Side-chain substitutions in an antibody Fv against a MarR family regulator

The target, a MarR family winged helix-turn-helix transcriptional regulator from Phyllobacteriaceae: MENQLGQLSKAIAFLAEFRKLDSEMQMQTALIFLLIAKDEGCSVRDLEQLTGLTSASCSRNVAALSDVGRKGNPGHNLVAVKVDADDRRQRNLFLTTKGRAVLASALEGFRNAD

The starting Fv: VH: QVQLQESGAEVMKPGASVKISCKATGYTLATGSMEWVKQRPGHGLEWIGEIWSLYRLIYYNEKFKGKATFTADTSSNTAYMQLSSLTSEDSAVYYCAREFMGRSYWGQGTTLTVSS VL: DIELTQSPATLSVTPGDSVSLSCRASQSVLSLLHWYQQKSHESPRLLIKYATQSISGIPSRFSGSGSGTDFTLSINSVETEDFGMYFCQQNLLQPYTFGGGTKLEIK

In silico complex, binder last:
């Protein structure tokens, strides 16, 4: 059941959920989505620290995940950006309802809560 | 704003079970997660595991598998940890904890004493 | 399990001294390494997240550095309120783990 082949199938199904959104989704984009999901309310600076990417690169990936998108392409609407109440230059990152639904589908093979 | 309030101290006999509660305010447990941590003098802090109700994910540290059981009641916004088959090794302070909005929130701790 | 080794186990210092606490991971935790302070009979308090990131309300004398496997918490000009236990924690791979702690005490 939880042998090596079963774990590979869960990983493939996980990746397939992201490919439904964009068959050529960059790994960095998916990684940033998961990091936000892990720590909702994190900042772009947190993502820079966690990924080693530049501020510009993190911002482009967040835009791709949001309802803003990137040049010429609509966003996936998985992430919402909110201005921090205490620092207007800081943006805090959260999952949208769609983002949570996509994550739930991607994590389906790992469910065990009861 | 976020507050985690645990149930009070417990004194139990070996072999019994106990259920520790962690009520959250300012944080919605239905879409969030909760972690549990054990602290004994001389053993430091031990992560017991976490529950993430929305995604139906529960992880138990192998050391606590079969010992600890997590549940959550989203209607009361309360997480629970049950400890079974208590021994003196279970005497400790138990914390619920959650990282949210760039901060870490901890319950006040529940002291469990298991004495024969 | 990822083992976190903190050193030294105890630091005896005079208020005003500057100190560094070490945390070493048995394998890379990237930057998912966090520093906590715990005073007697209190819950742990987060000082630094993601190895280097400051926390609102924490004095600026606390700073963190490092990535991968080697991490340092620095306290510039220790104050009497800083004495207590310091723990590092990783949350990259379950089970999440804590270091054994460094006790900061008055000389």

In the starting model, VH CDR-H2 lies along target residues R100 to A113, including hydrophobic L103, L107 and F110. CDR-H3 reaches E40 and F94, while VL covers K38, D39, D46, Q49 and L50. Binder residues are marked VH or VL and numbered sequentially along each chain; unmarked residues are the target's.

All structures and binding effects here are computed, and none has been measured. Each round modifies the best design so far, called the reference.

Round 1. VH Y55F/L57F with VL S31N comes out far behind in the prediction. In the reference, VH Y55 rests against L103, A104 and L107, VH L57 meets F110, and VL S31 hydrogen-bonds to Q49. The variant cannot be placed reliably, so the cost of each substitution is unknown.

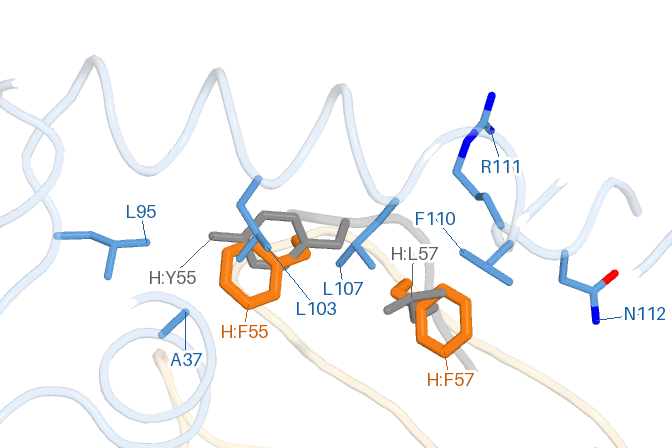
VH Y55F/L57F near L103, L107 and F110, with old side chains gray, new ones orange and target residues blue. In every panel, a dashed line is a polar contact in that particular model; the text follows the consensus of the predictions, so the two can differ.

Round 2. VL K49A is predicted to be strongly deleterious. This framework lysine forms a salt bridge with D46, which alanine cannot do. With this substitution alone the binding mode becomes uncertain, suggesting that the charge pair helps anchor VL.

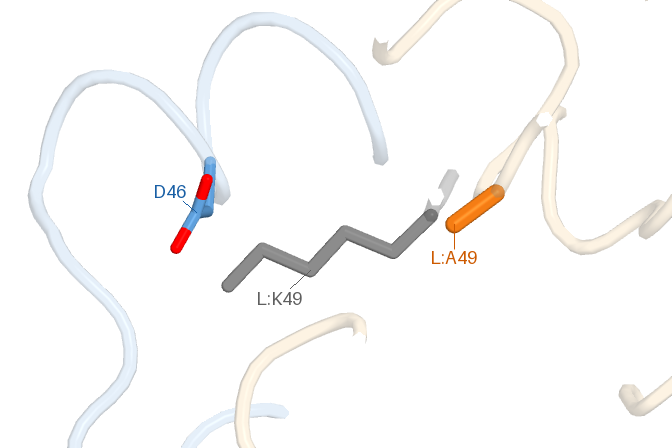
VL K49A beside D46.

Round 3. VH L54M/Y55H/R56F falls far behind in the prediction. VH L54 normally touches R100, and VH R56 lies against R111 and A113, with backbone hydrogen bonds to N112 and A113. Removing its charge might ease repulsion from R111, but histidine may suit the neighboring leucine patch poorly. No dependable complex emerges to test either idea.

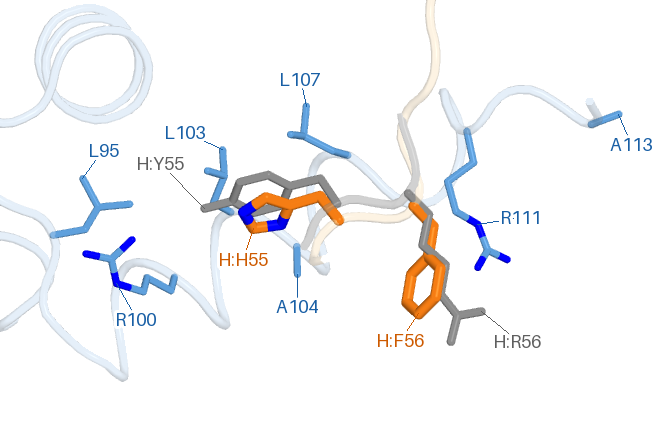
VH Y55H/R56F near L103, L107, R111 and A113.

Round 4. For VL Y96D, the prediction is strongly deleterious. The CDR-L3 tyrosine hydrogen-bonds to K38. Aspartate looks like a natural partner for lysine but makes no lasting target contact, probably because it is too short. VL L32 also loses K38, and VL Q53 loses Q49.

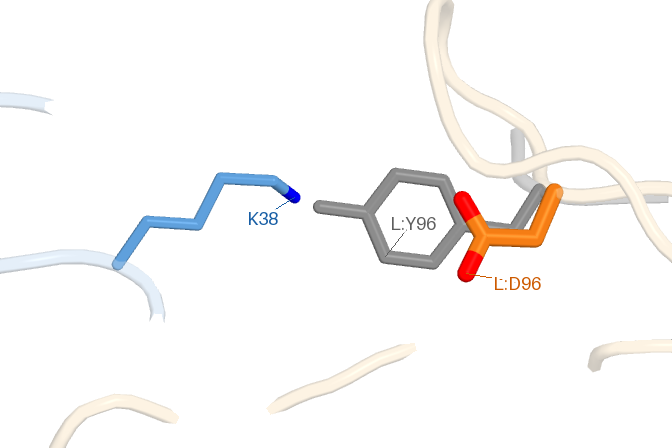
VL Y96D beside K38.

Round 5. VH L57Q with VL Q53Y/Y96R ends up far behind in the prediction, with no trustworthy placement. A polar amide replaces the leucine against F110, a bulky ring replaces the glutamine by Q49, and a positive charge replaces the hydrogen-bond partner of K38. Any of these could contribute.

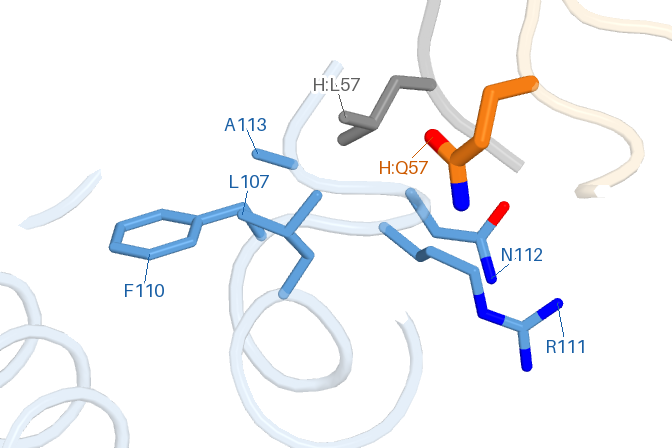
VH L57Q near L107 and F110.

Round 6. VH M101N comes out ahead in the prediction and becomes the reference. This CDR-H3 position keeps its backbone hydrogen bond to E40 but gives up contact with F94. VH F100 takes over against F94, while VH R103 gains a salt bridge and VL S56 a hydrogen bond, both to D86. The smaller side chain may let its neighbors settle closer.

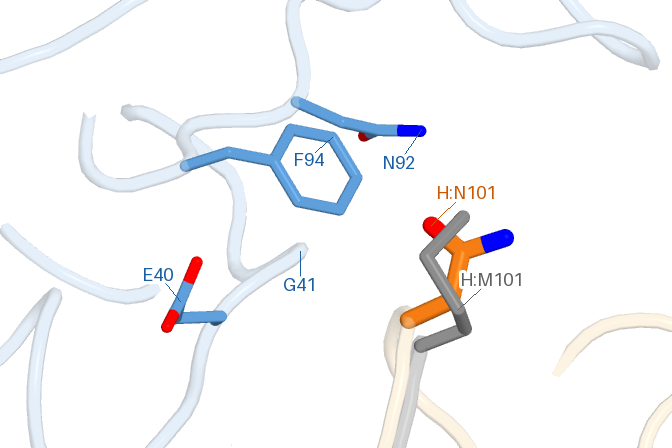
VH M101N among E40, G41, N92 and F94.

Round 7. VH Y55F/L57Y with VL Y50W is predicted to be highly deleterious, and the complex is poorly defined. VL Y50 in CDR-L2 hydrogen-bonds to D39, touches D46 and L50, and makes a backbone-mediated hydrogen bond with Q49. Tryptophan is larger and lacks its hydroxyl, although the substitutions facing the hydrophobic patch could matter as much.

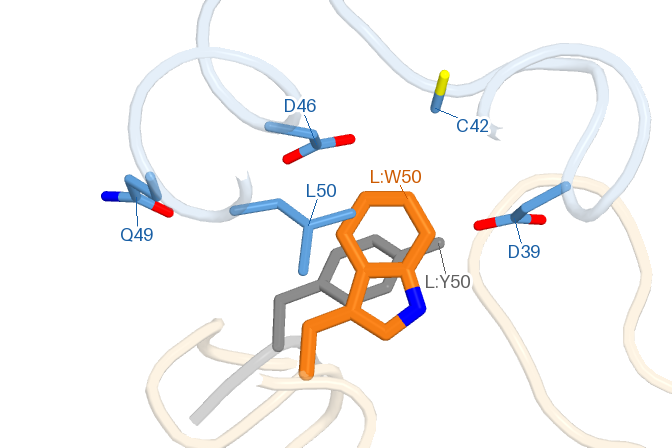
VL Y50W near D39, D46, Q49 and L50.

Round 8. The prediction puts VH F100L with VL Y50N/N91Y far behind. Aromatic rings disappear beside F94 and L50, and a new one replaces VL N91, which has a backbone-mediated hydrogen bond with K38. The model finds no convincing arrangement, leaving the cause open.

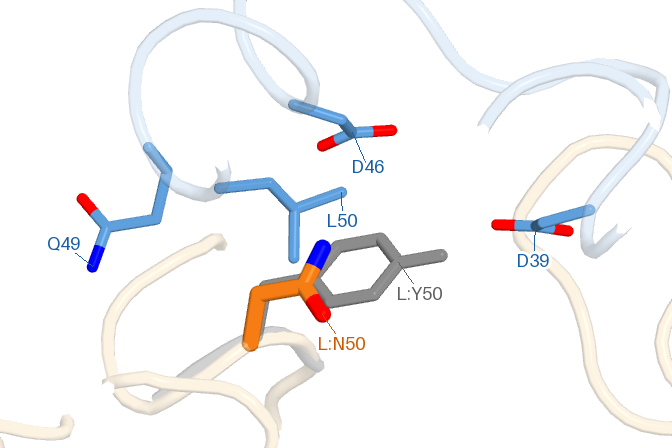
VL Y50N laid onto the earlier design's pose, near D39, D46, Q49 and L50.

Round 9. VH L57I/G102A with VL S31T is predicted to be strongly deleterious. VH I57 keeps F110 and adds L107, and VH A102 only brushes E40 and G41, as glycine did. VL T31 touches Q49 without the hydrogen bond. VL L32 loses K38, and VL K49 loses a salt bridge to D39 present in this reference. These losses may outweigh the added hydrophobic contact.

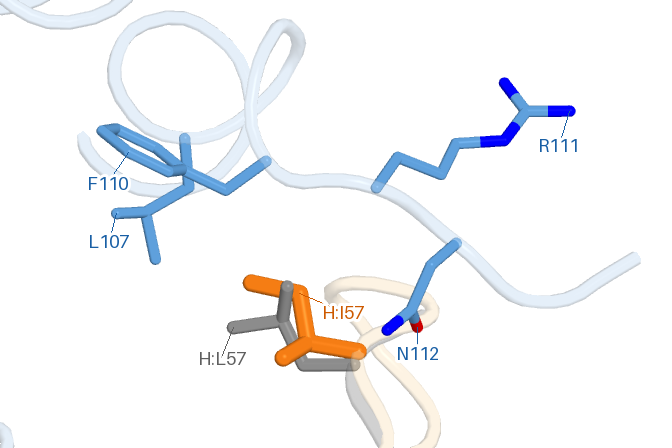
VH L57I beside L107 and F110.

Round 10. VL S31E/L32S/S56G lands far behind in the prediction. The Fv sits differently: VL E31 leaves Q49 for T97 and the K98 backbone, VL S32 skims A101 and S105, and VL G56 no longer holds D86. Losing the leucine against K38 and L50 plausibly helps unseat it.

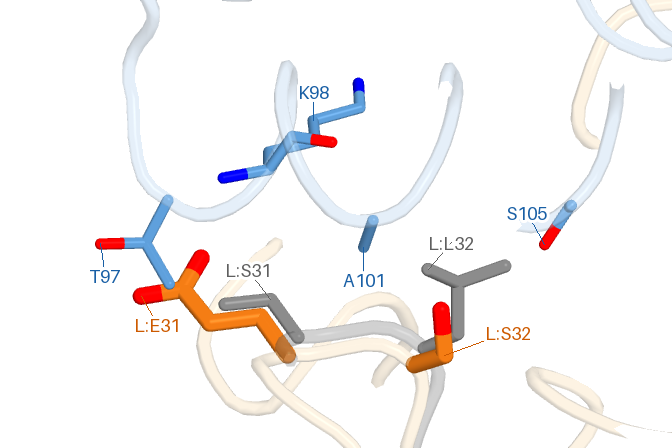
VL S31E/L32S near T97, K98, A101 and S105, with the old binder laid onto the new pose.

Round 11. VL K49N/Y50E/S56R comes out far behind in the prediction, its position unresolved. The lysine paired with D39 and D46 is gone, and glutamate brings negative charge to the same acidic patch, a likely mismatch. Arginine might suit D86, but this combination cannot show that.

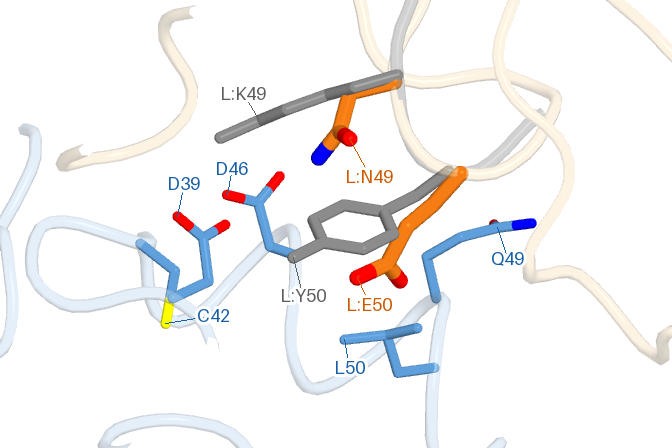
VL K49N/Y50E laid onto the earlier design's pose, near D39 and D46.

Round 12. A strongly deleterious effect is predicted for VH Y55R/R103K with VL T52R. Arginines replace the ring against L103 and L107 and the threonine hydrogen-bonded to Q49, while the partner of D86 stays positive but shortens. Charge against leucines seems unfavorable, though there is no reliable structure to confirm it.

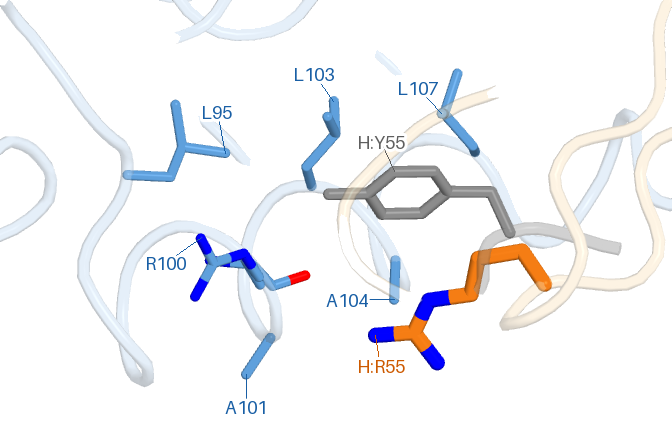
VH Y55R laid onto the earlier design's pose, near L103, A104 and L107.

Round 13. VH L54I with VL S31I/Y50Q also finishes far behind in the prediction. VH I54 still meets R100, and VL I31 touches Q49 and L50 without a hydrogen bond. VL Q50 loses the tyrosine's hydrogen bonds and only grazes the surface, perhaps loosening VL as a whole. VL L32 loses K38, VL K49 loses D39, and VL S56 loses D86.

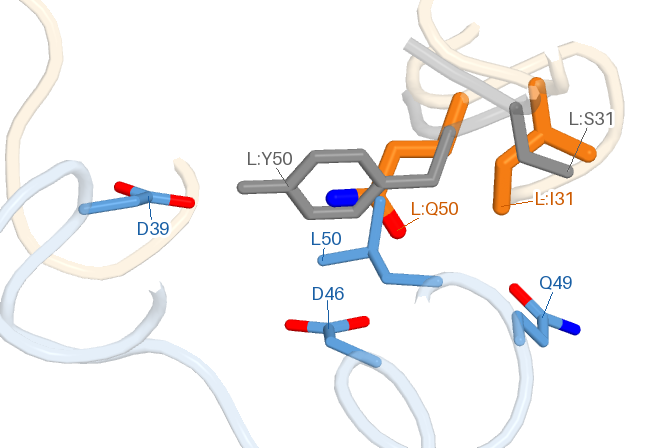
VL S31I/Y50Q near D39, D46, Q49 and L50.

Round 14. VL Q53L is predicted to be deleterious. The glutamine makes only glancing contact in this reference, whereas leucine rests against D46 and Q49, and VH T31 gains R100. However, VL L32, VL K49 and VL S56 lose the same partners as in round 13, so the closer local fit seems to cost more elsewhere.

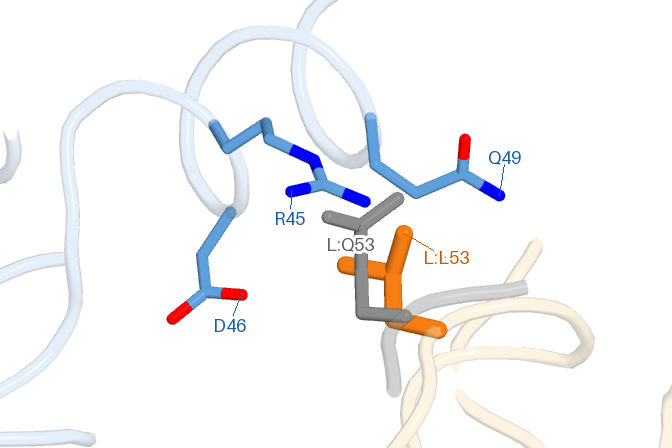
VL Q53L beside R45, D46 and Q49.

Round 15. VL L32F/T52A/Q53L comes out ahead in the prediction and is carried forward. VL F32 in CDR-L1 keeps K38 and L50 and adds L35, while VL L53 lies against R45, D46 and Q49. VL A52 gives up its hydrogen bond to Q49, VL S31 also loses Q49, and VL K49 loses D39. Since VL Q53L alone falls behind, the gain presumably needs the larger ring, the alanine, or both.

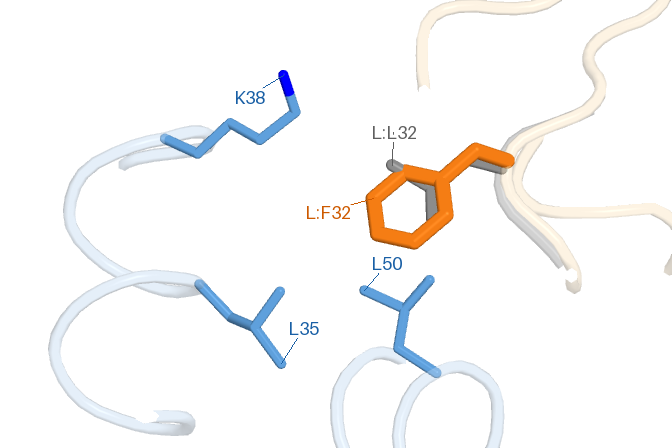
VL L32F beside L35, K38 and L50.

Round 16. VH T31I/F100W with VL I55M is predicted to be beneficial and is kept. VH I31 touches R100, as the threonine does in the reference. VH W100 spans E40 as well as F94, and VH N101 gains F94. VL position 55 has no persistent target contact either way. The broader ring is a plausible contributor, but it is not tested alone.

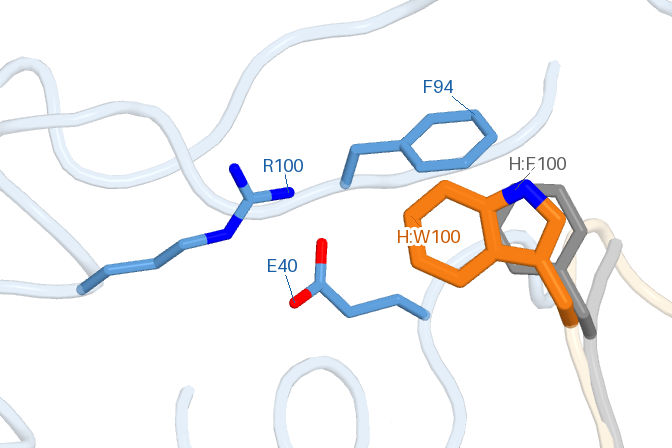
VH F100W with E40, F94 and R100.

The round 16 design is the best overall, carrying VH T31I/F100W/M101N and VL L32F/T52A/Q53L/I55M. It comes out far ahead of the start in the prediction, with a confidently modelled interface.

The final Fv: VH: QVQLQESGAEVMKPGASVKISCKATGYTLAIGSMEWVKQRPGHGLEWIGEIWSLYRLIYYNEKFKGKATFTADTSSNTAYMQLSSLTSEDSAVYYCAREWNGRSYWGQGTTLTVSS VL: DIELTQSPATLSVTPGDSVSLSCRASQSVLSFLHWYQQKSHESPRLLIKYAALSMSGIPSRFSGSGSGTDFTLSINSVETEDFGMYFCQQNLLQPYTFGGGTKLEIK

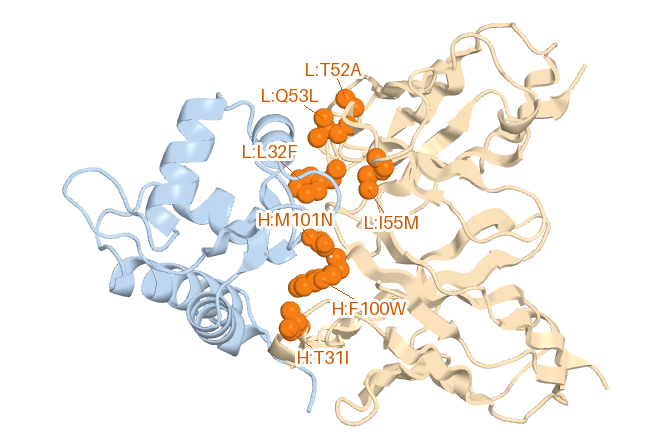
The final complex, with the target pale blue, the binder pale orange and side chains that differ from the start as orange spheres.

For this target, the predictions favor a positive side chain at VL 49 for D46, tyrosine at VL 96 for K38, and asparagine over methionine at VH 101, which in the final model hydrogen-bonds to N92 as well as the E40 backbone. Single substitutions support these preferences.

The evidence from combinations is less direct. It favors large aromatics at VL 32, against L35, K38 and L50, and at VH 100, against E40 and F94. It also supports keeping VL Y50 for D39, VH R103 for D86, and VH Y55 and VH L57 on the L103, L107 and F110 patch, beside the CDR-H2 backbone bonds to N112 and A113.

The predictions argue against removing the VL K49 charge or swapping VL Y96 for a short acid, and more tentatively against negative charge near D39 and D46 or polar groups on the hydrophobic patch. They also disfavor VL Q53L on its own, where a closer local fit comes with lost contacts across VL.